Reading a nanobody interface on a DUF503 domain, one design at a time

The target was a DUF503 domain-containing protein from Syntrophomonadaceae, and the binder was a nanobody, a single antibody domain that makes contact through three loops, CDR1, CDR2 and CDR3. Everything said here about structure or binding was computed; none of it was measured.

Target sequence: MYVVYGKITLFLPYCSSLKEKRKIVLSIVDRVRKRFNVSIAEVDDHELWQRCSLGFAAVTAKHAEIESIIEAVYSSMDRHINQLQILSFHYDITRPSDK
Starting nanobody: QVQLVESGGGLVQAGGSLRLSCAASGRTSSITSMGWFRQAPGKEREFVAAIKLLSGKTYYADSVKGRFTISRDNAKNTVYLQMNSLKPEDTAVYYCAAKPPGRNVYRADLYNYWGQGTQVTVSS

Residues are numbered sequentially along each chain, not by an antibody scheme. In the starting model, the nanobody sat across a helix and a neighboring strand of the target. CDR1 lay along the strand: Ser29 and Ile31 formed hydrogen bonds with target Tyr91 through their backbones, and Thr32 rested against the same tyrosine. CDR2 faced the helix. Its Lys52 formed a salt bridge with target Glu71 and lay against Glu67, Leu54 touched Ile66, Glu67 and Ile93, and Ser55 hydrogen-bonded to Glu67. From CDR3, Pro101 nestled among target Ile70, Tyr74 and Phe89, while the backbone of Gly102 hydrogen-bonded to Glu71. The site therefore offered greasy and aromatic surface beside two acidic residues. Each design below was compared with the parent sequence, meaning the best design up to that point.

1. The Pro101Gly/Arg103Tyr variant's predicted affinity for the target decreased, and by a large margin. In the parent sequence, Pro101 filled a spot between target Ile70, Tyr74 and Phe89, and Arg103 only grazed Glu71. The model of the new design was too uncertain to show where either replacement went. Glycine has no side chain to offer those three hydrophobic neighbors, which may be part of the reason, though the pair was never separated. The parent sequence stayed as it was.

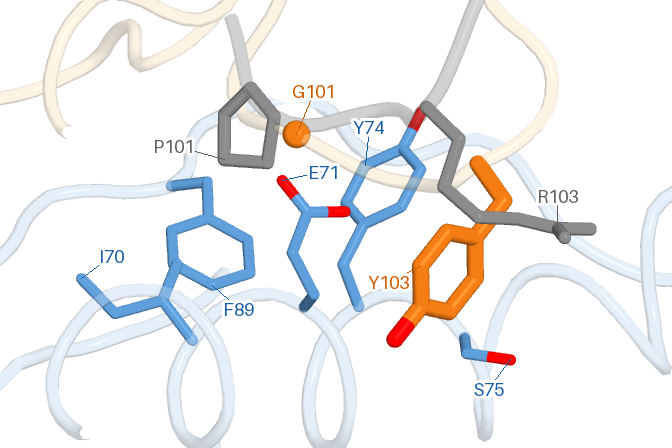
Close-up of Pro101Gly/Arg103Tyr near target residues Ile70, Glu71, Tyr74, Ser75 and Phe89, with the old side chains in gray, the new ones in orange and the target's residues in blue. Only one of the repeated predictions is pictured each time, with dashes for its possible hydrogen bonds; a bond that most other predictions lack is treated as absent in the text.

2. Note re Arg27Tyr/Ile31Thr: predicted to leave affinity for the target about as it was. Arg27 had made only slight contact with target His90, and Tyr27 made no lasting contact at all. Thr31 kept the hydrogen bond to Tyr91, and nearby Ser29 gained one to His90. The bond at position 31 comes from the nanobody's backbone, which probably explains why a new side chain there cost so little. The parent sequence was retained.

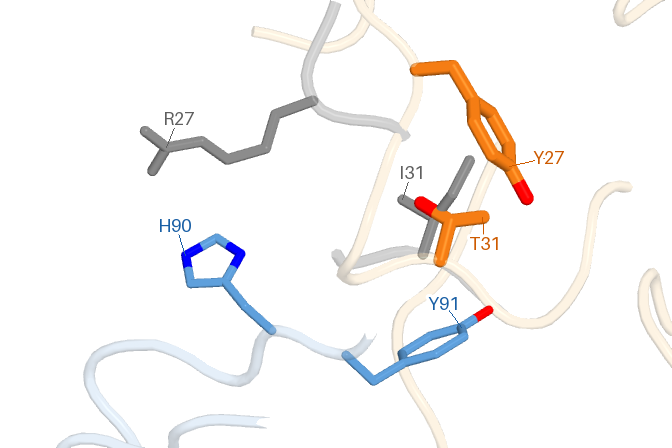
Close-up of Arg27Tyr/Ile31Thr near target residues His90 and Tyr91.

3. The Leu54Ile/Pro101Ser variant's affinity probably sank far below that of the parent sequence. Leu54 had covered target Ile66, Glu67 and Ile93, and Pro101 had its place against Ile70, Tyr74 and Phe89. Neither replacement could be positioned reliably. Serine is small and polar, so it seems a poor match for the hydrophobic neighbors of position 101. Whether Ile54 helped or hurt could not be told from this pair, and neither substitution was carried forward.

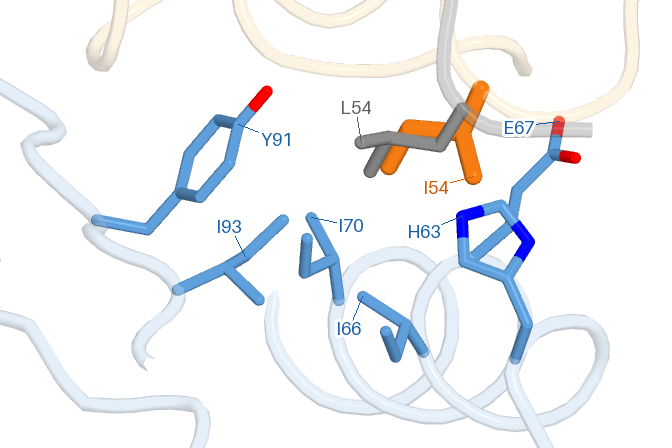
Close-up of Leu54Ile near target residues His63, Ile66, Glu67, Ile70, Tyr91 and Ile93.

4. Incorporating Ser55Thr/Arg103Leu was not expected to alter affinity appreciably. Thr55 still hydrogen-bonded to target Glu67 and also lay against it, although the bond from the backbone at this position was no longer seen. Leu103 settled on Glu71, which Arg103 had hardly reached. Elsewhere, Arg27 picked up a hydrogen bond to His90 and Lys52 a salt bridge with Glu67. Threonine keeps serine's hydroxyl group, which may be why position 55 took the change calmly. The added contacts brought no predicted gain, and the parent sequence stood.

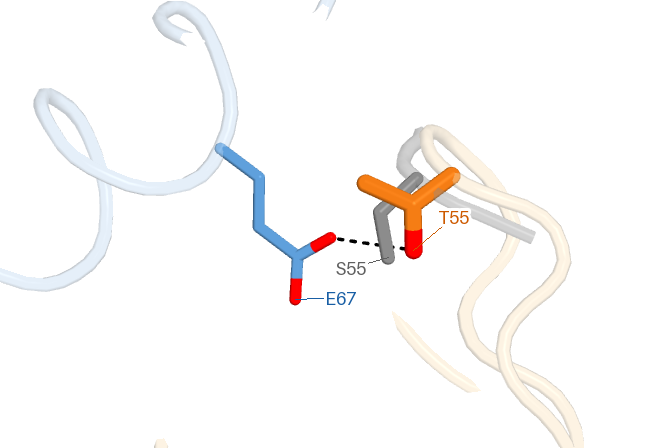
Close-up of Ser55Thr near target residue Glu67.

5. According to the structural model, Ser29Gly/Lys52Arg increased binding to the target. Gly29 kept the backbone-to-backbone hydrogen bond with Tyr91 that Ser29 had made. Arg52 still lay against Glu67, but it now formed salt bridges with both Glu67 and Glu71, where Lys52 had paired with Glu71 alone. A positive charge shared between two acidic residues is a plausible source of the gain, though the glycine was not tested apart from it. Both substitutions were carried forward, so the parent sequence now had Gly29 and Arg52.

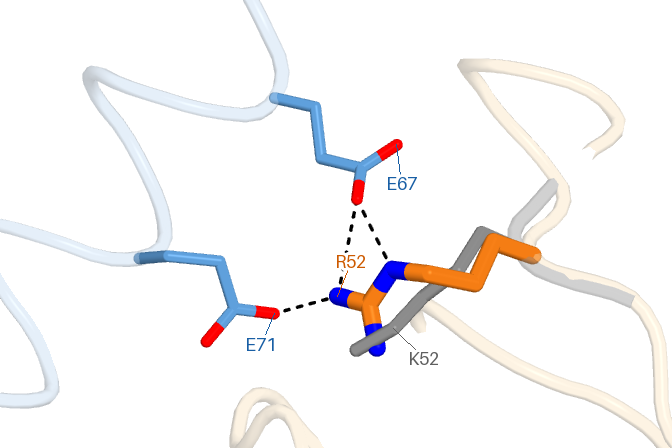
Close-up of Lys52Arg near target residues Glu67 and Glu71.

6. Gly29Ser/Arg52Phe made binding weaker, by prediction. Ser29, the original residue, held the same backbone hydrogen bond with Tyr91. Phe52 still rested on Glu67 but formed no salt bridge with either glutamate. Phenylalanine carries no charge, so the lost pairing with Glu67 and Glu71 is the likelier cause. Gly29 and Arg52 stayed in place.

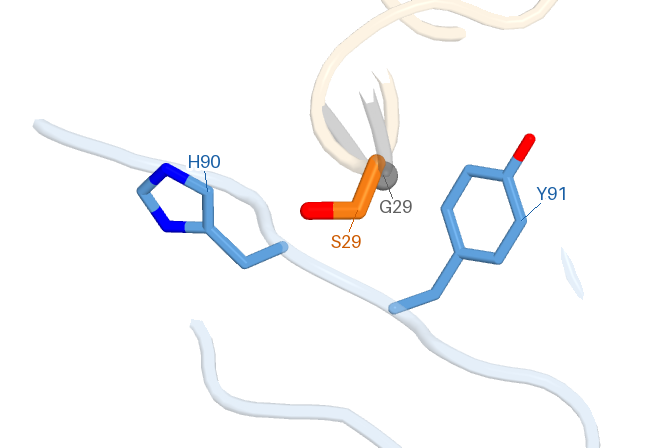
Close-up of Gly29Ser near target residues His90 and Tyr91.

7. The Thr32Leu/Pro101His variant's predicted affinity for the target decreased sharply. Thr32 had leaned on target Tyr91, and Pro101 had kept its usual company of Ile70, Tyr74 and Phe89. With both changed, the model gave no trustworthy placement for either. Histidine is more polar than proline, which may suit that hydrophobic spot badly, but Leu32 could equally have contributed. The parent sequence was unchanged.

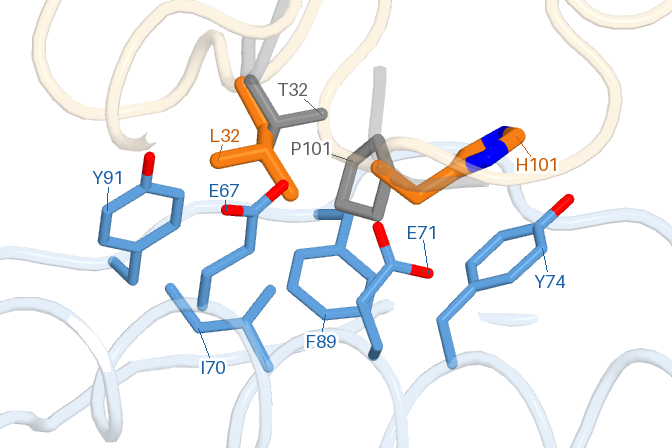
Close-up of Thr32Leu/Pro101His near target residues Glu67, Ile70, Glu71, Tyr74, Phe89 and Tyr91.

8. Note re Ile31Val/Leu54Ser: predicted to weaken affinity for the target severely. In the current parent sequence, Leu54 touched target Glu67 and Tyr91, while Ile31 supplied its backbone hydrogen bond to Tyr91. The new design's contacts could not be read with any confidence. Replacing leucine with a small, polar serine removes most of the hydrophobic surface at position 54, and that is the more natural suspect than the mild change from isoleucine to valine. Neither was kept.

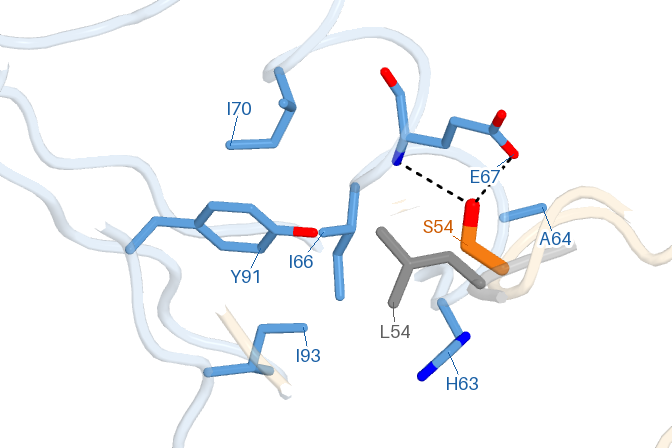
Close-up of Leu54Ser near target residues His63, Ala64, Ile66, Glu67, Ile70, Tyr91 and Ile93.

9. The Thr32Trp/Leu54Arg variant's affinity probably sank far below that of the parent sequence. Thr32 and Leu54 both touched target Tyr91, and Leu54 also reached Glu67. The model did not settle on a dependable position for Trp32 or Arg54. Tryptophan is much larger than threonine, and arginine puts a charge where a hydrophobic side chain had been; either could have upset the fit. The parent sequence carried on.

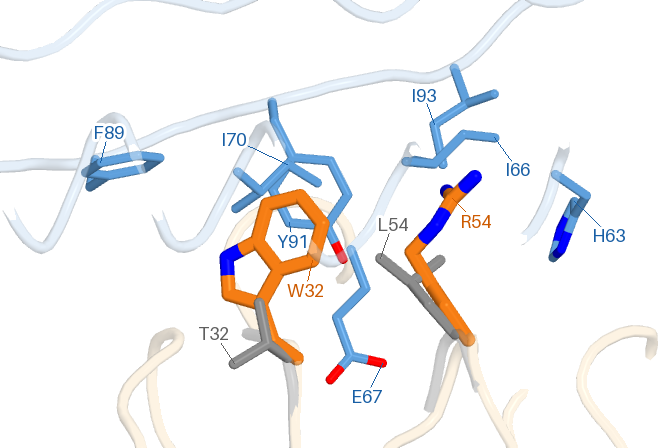
Close-up of Leu54Arg/Thr32Trp, with the variant laid onto the earlier design's pose, near target residues His63, Ile66, Glu67, Ile70, Phe89, Tyr91 and Ile93.

10. Incorporating Gly29Glu/Ser30Tyr was expected to reduce affinity greatly. Gly29 had bonded to Tyr91 backbone to backbone, and Ser30 had made only light contact with target Phe89 and His90. No firm contacts could be assigned to Glu29 or Tyr30. Both new side chains are far bulkier than the ones they replaced, so crowding against the strand is a reasonable guess. The parent sequence kept Gly29 and Ser30.

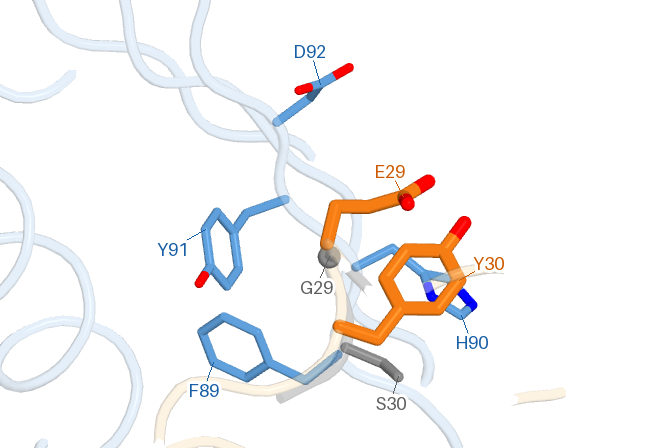
Close-up of Gly29Glu/Ser30Tyr near target residues Phe89, His90, Tyr91 and Asp92.

11. According to the structural model, Gly29Asn/Ile31Val left binding to the target about where it was. Asn29 preserved the backbone pairing with Tyr91, and its side chain added a hydrogen bond to that residue's backbone. Val31 kept the backbone bond that Ile31 had made. The extra bond brought no predicted advantage, and the contacts do not say why. The parent sequence was retained.

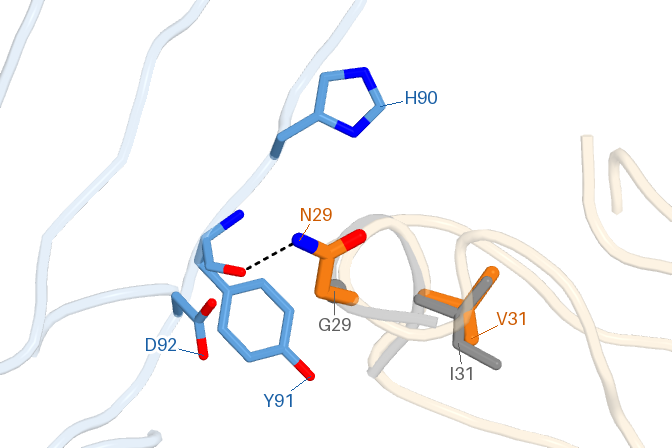
Close-up of Gly29Asn/Ile31Val near target residues His90, Tyr91 and Asp92.

12. Ser30Leu/Arg52Lys made binding much weaker, by prediction. Arg52 had bridged target Glu67 and Glu71, and Ser30 had only skimmed Phe89 and His90. Neither Leu30 nor Lys52 could be located with assurance. Lysine keeps the positive charge and had served in the starting design, so the larger, greasier Leu30 may be the heavier burden, though the pair leaves this open. Arg52 and Ser30 remained.

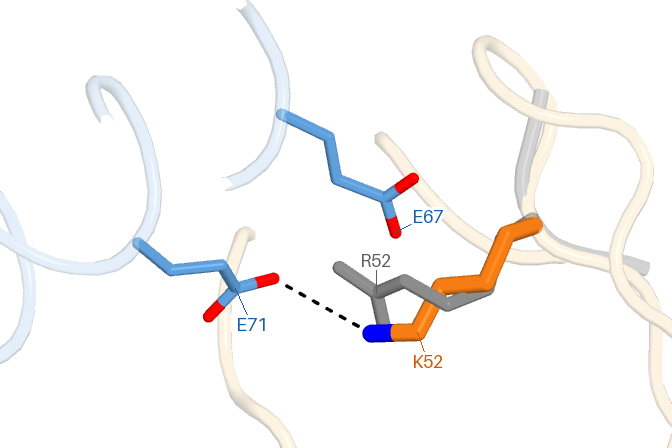
Close-up of Arg52Lys near target residues Glu67 and Glu71.

13. The Thr32Ser/Gly102Tyr variant's predicted affinity for the target decreased by a wide margin. Gly102 had bonded to target Glu71 through its backbone, and Thr32 had rested on Tyr91. The modelled interface became too unsure to trace either contact. Exchanging glycine for a large aromatic residue may have left too little room for CDR3 to sit as before. The parent sequence stayed put.

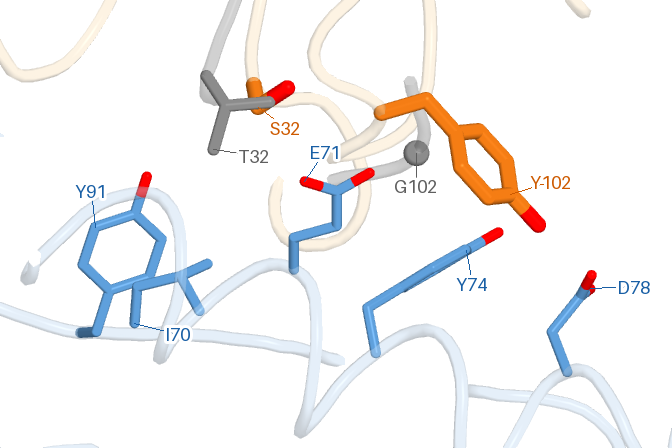
Close-up of Gly102Tyr/Thr32Ser near target residues Ile70, Glu71, Tyr74, Asp78 and Tyr91.

14. Note re Ser55Tyr/Gly102Tyr: predicted to weaken affinity for the target heavily. Ser55 had hydrogen-bonded to Glu67 through both backbone and side chain, and Gly102 to Glu71 through its backbone. With two tyrosines in their place, the model offered no secure view of those bonds. Both original residues are small, so added bulk is again the simplest explanation, without showing which tyrosine mattered more. Nothing was carried forward.

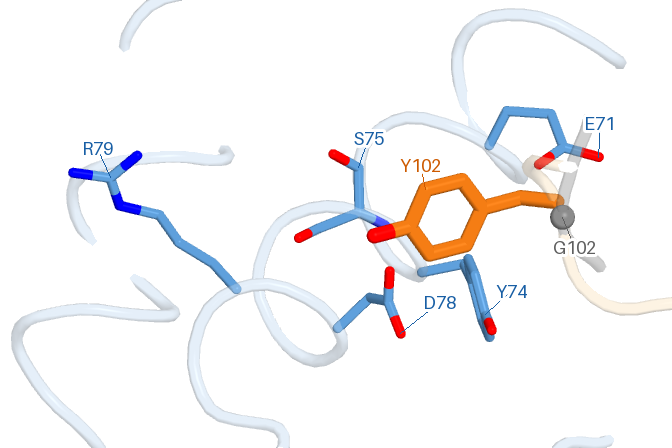
Close-up of Gly102Tyr, with the variant laid onto the earlier design's pose, near target residues Glu71, Tyr74, Ser75, Asp78 and Arg79.

15. The Thr32Ile/Leu54Ile variant's affinity probably rose above that of the parent sequence. Ile32 moved its contact from target Tyr91 to Ile70 and Glu71. Ile54 touched Ile66, Glu67, Tyr91 and Ile93, where Leu54 had met only Glu67 and Tyr91. Broader hydrophobic contact is a fair explanation, although the two isoleucines were not tested separately. Both were carried forward, joining Gly29 and Arg52 in the parent sequence.

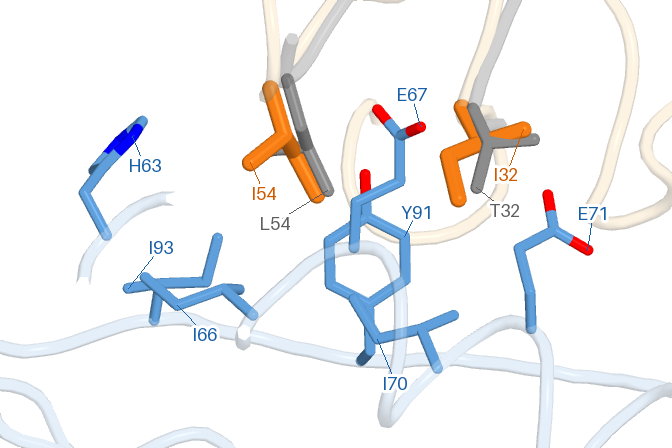
Close-up of Leu54Ile/Thr32Ile near target residues His63, Ile66, Glu67, Ile70, Glu71, Tyr91 and Ile93.

16. Incorporating Gly29Tyr/Arg52Tyr was expected to reduce affinity greatly. Yet Tyr29 kept the backbone pairing with Tyr91 and also lay on His90, while Tyr52 rested on Glu67 and hydrogen-bonded to Glu71. Pro101 even gained contact with Tyr91. Tyrosine cannot replace arginine's salt bridges with the two glutamates, which may account for some of the loss, but the contacts do not explain so large a drop. The parent sequence remained as it was.

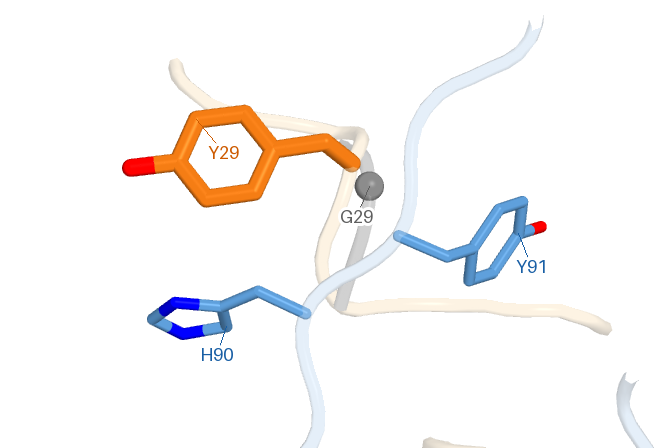
Close-up of Gly29Tyr near target residues His90 and Tyr91.

The best design overall was therefore the starting nanobody with Ser29Gly, Thr32Ile, Lys52Arg and Leu54Ile. Its binding was predicted to be far stronger than that of the starting design, with moderate confidence in the modelled interface.

Final design: QVQLVESGGGLVQAGGSLRLSCAASGRTGSIISMGWFRQAPGKEREFVAAIRLISGKTYYADSVKGRFTISRDNAKNTVYLQMNSLKPEDTAVYYCAAKPPGRNVYRADLYNYWGQGTQVTVSS

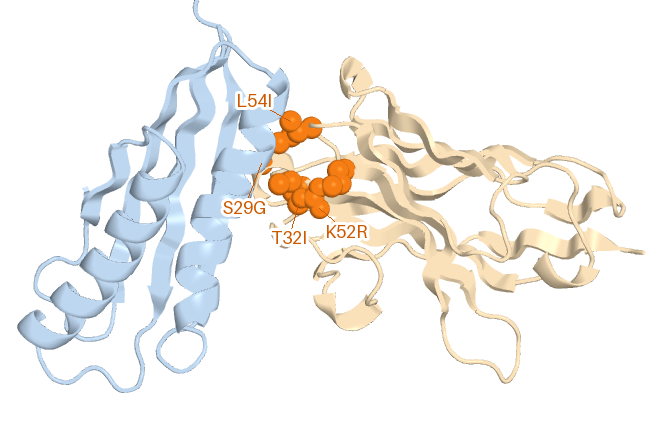
The whole final complex, with the target in pale blue, the binder in pale orange and the side chains that differ from the start shown as orange spheres.

What did this target want from a binder? The predictions favored a positive charge at position 52, facing target Glu67 and Glu71. Arginine was the best choice seen there; uncharged phenylalanine and tyrosine both came with losses. At position 54 they favored a hydrophobic side chain against Ile66, Glu67, Tyr91 and Ile93. Isoleucine appeared in one strong gain of contact and one failure, the latter alongside Pro101Ser, while serine and arginine appeared only in failures.

Position 32 was selective. Isoleucine came with an improvement, but leucine, tryptophan and serine came with large losses, so greasiness alone was not enough. Position 101 favored proline, set among Ile70, Tyr74 and Phe89: glycine, serine and histidine all accompanied steep drops. Each of these verdicts comes from paired substitutions and keeps that doubt.

Along the strand, the backbone did much of the work. Position 31 accepted threonine or valine in designs that held level, and position 29 seemed best kept small, since glutamate and tyrosine came with large losses. Bulk at position 30 also looked unwise. Gly102 is best left alone, as tyrosine there failed in two different pairs. Position 55 seemed to tolerate threonine, which keeps the hydroxyl, but tyrosine appeared only in a failure. Position 103 remains open: Arg103 touches Glu71 but lies close to the like-charged Arg35 of the target, and leucine there came with no predicted change.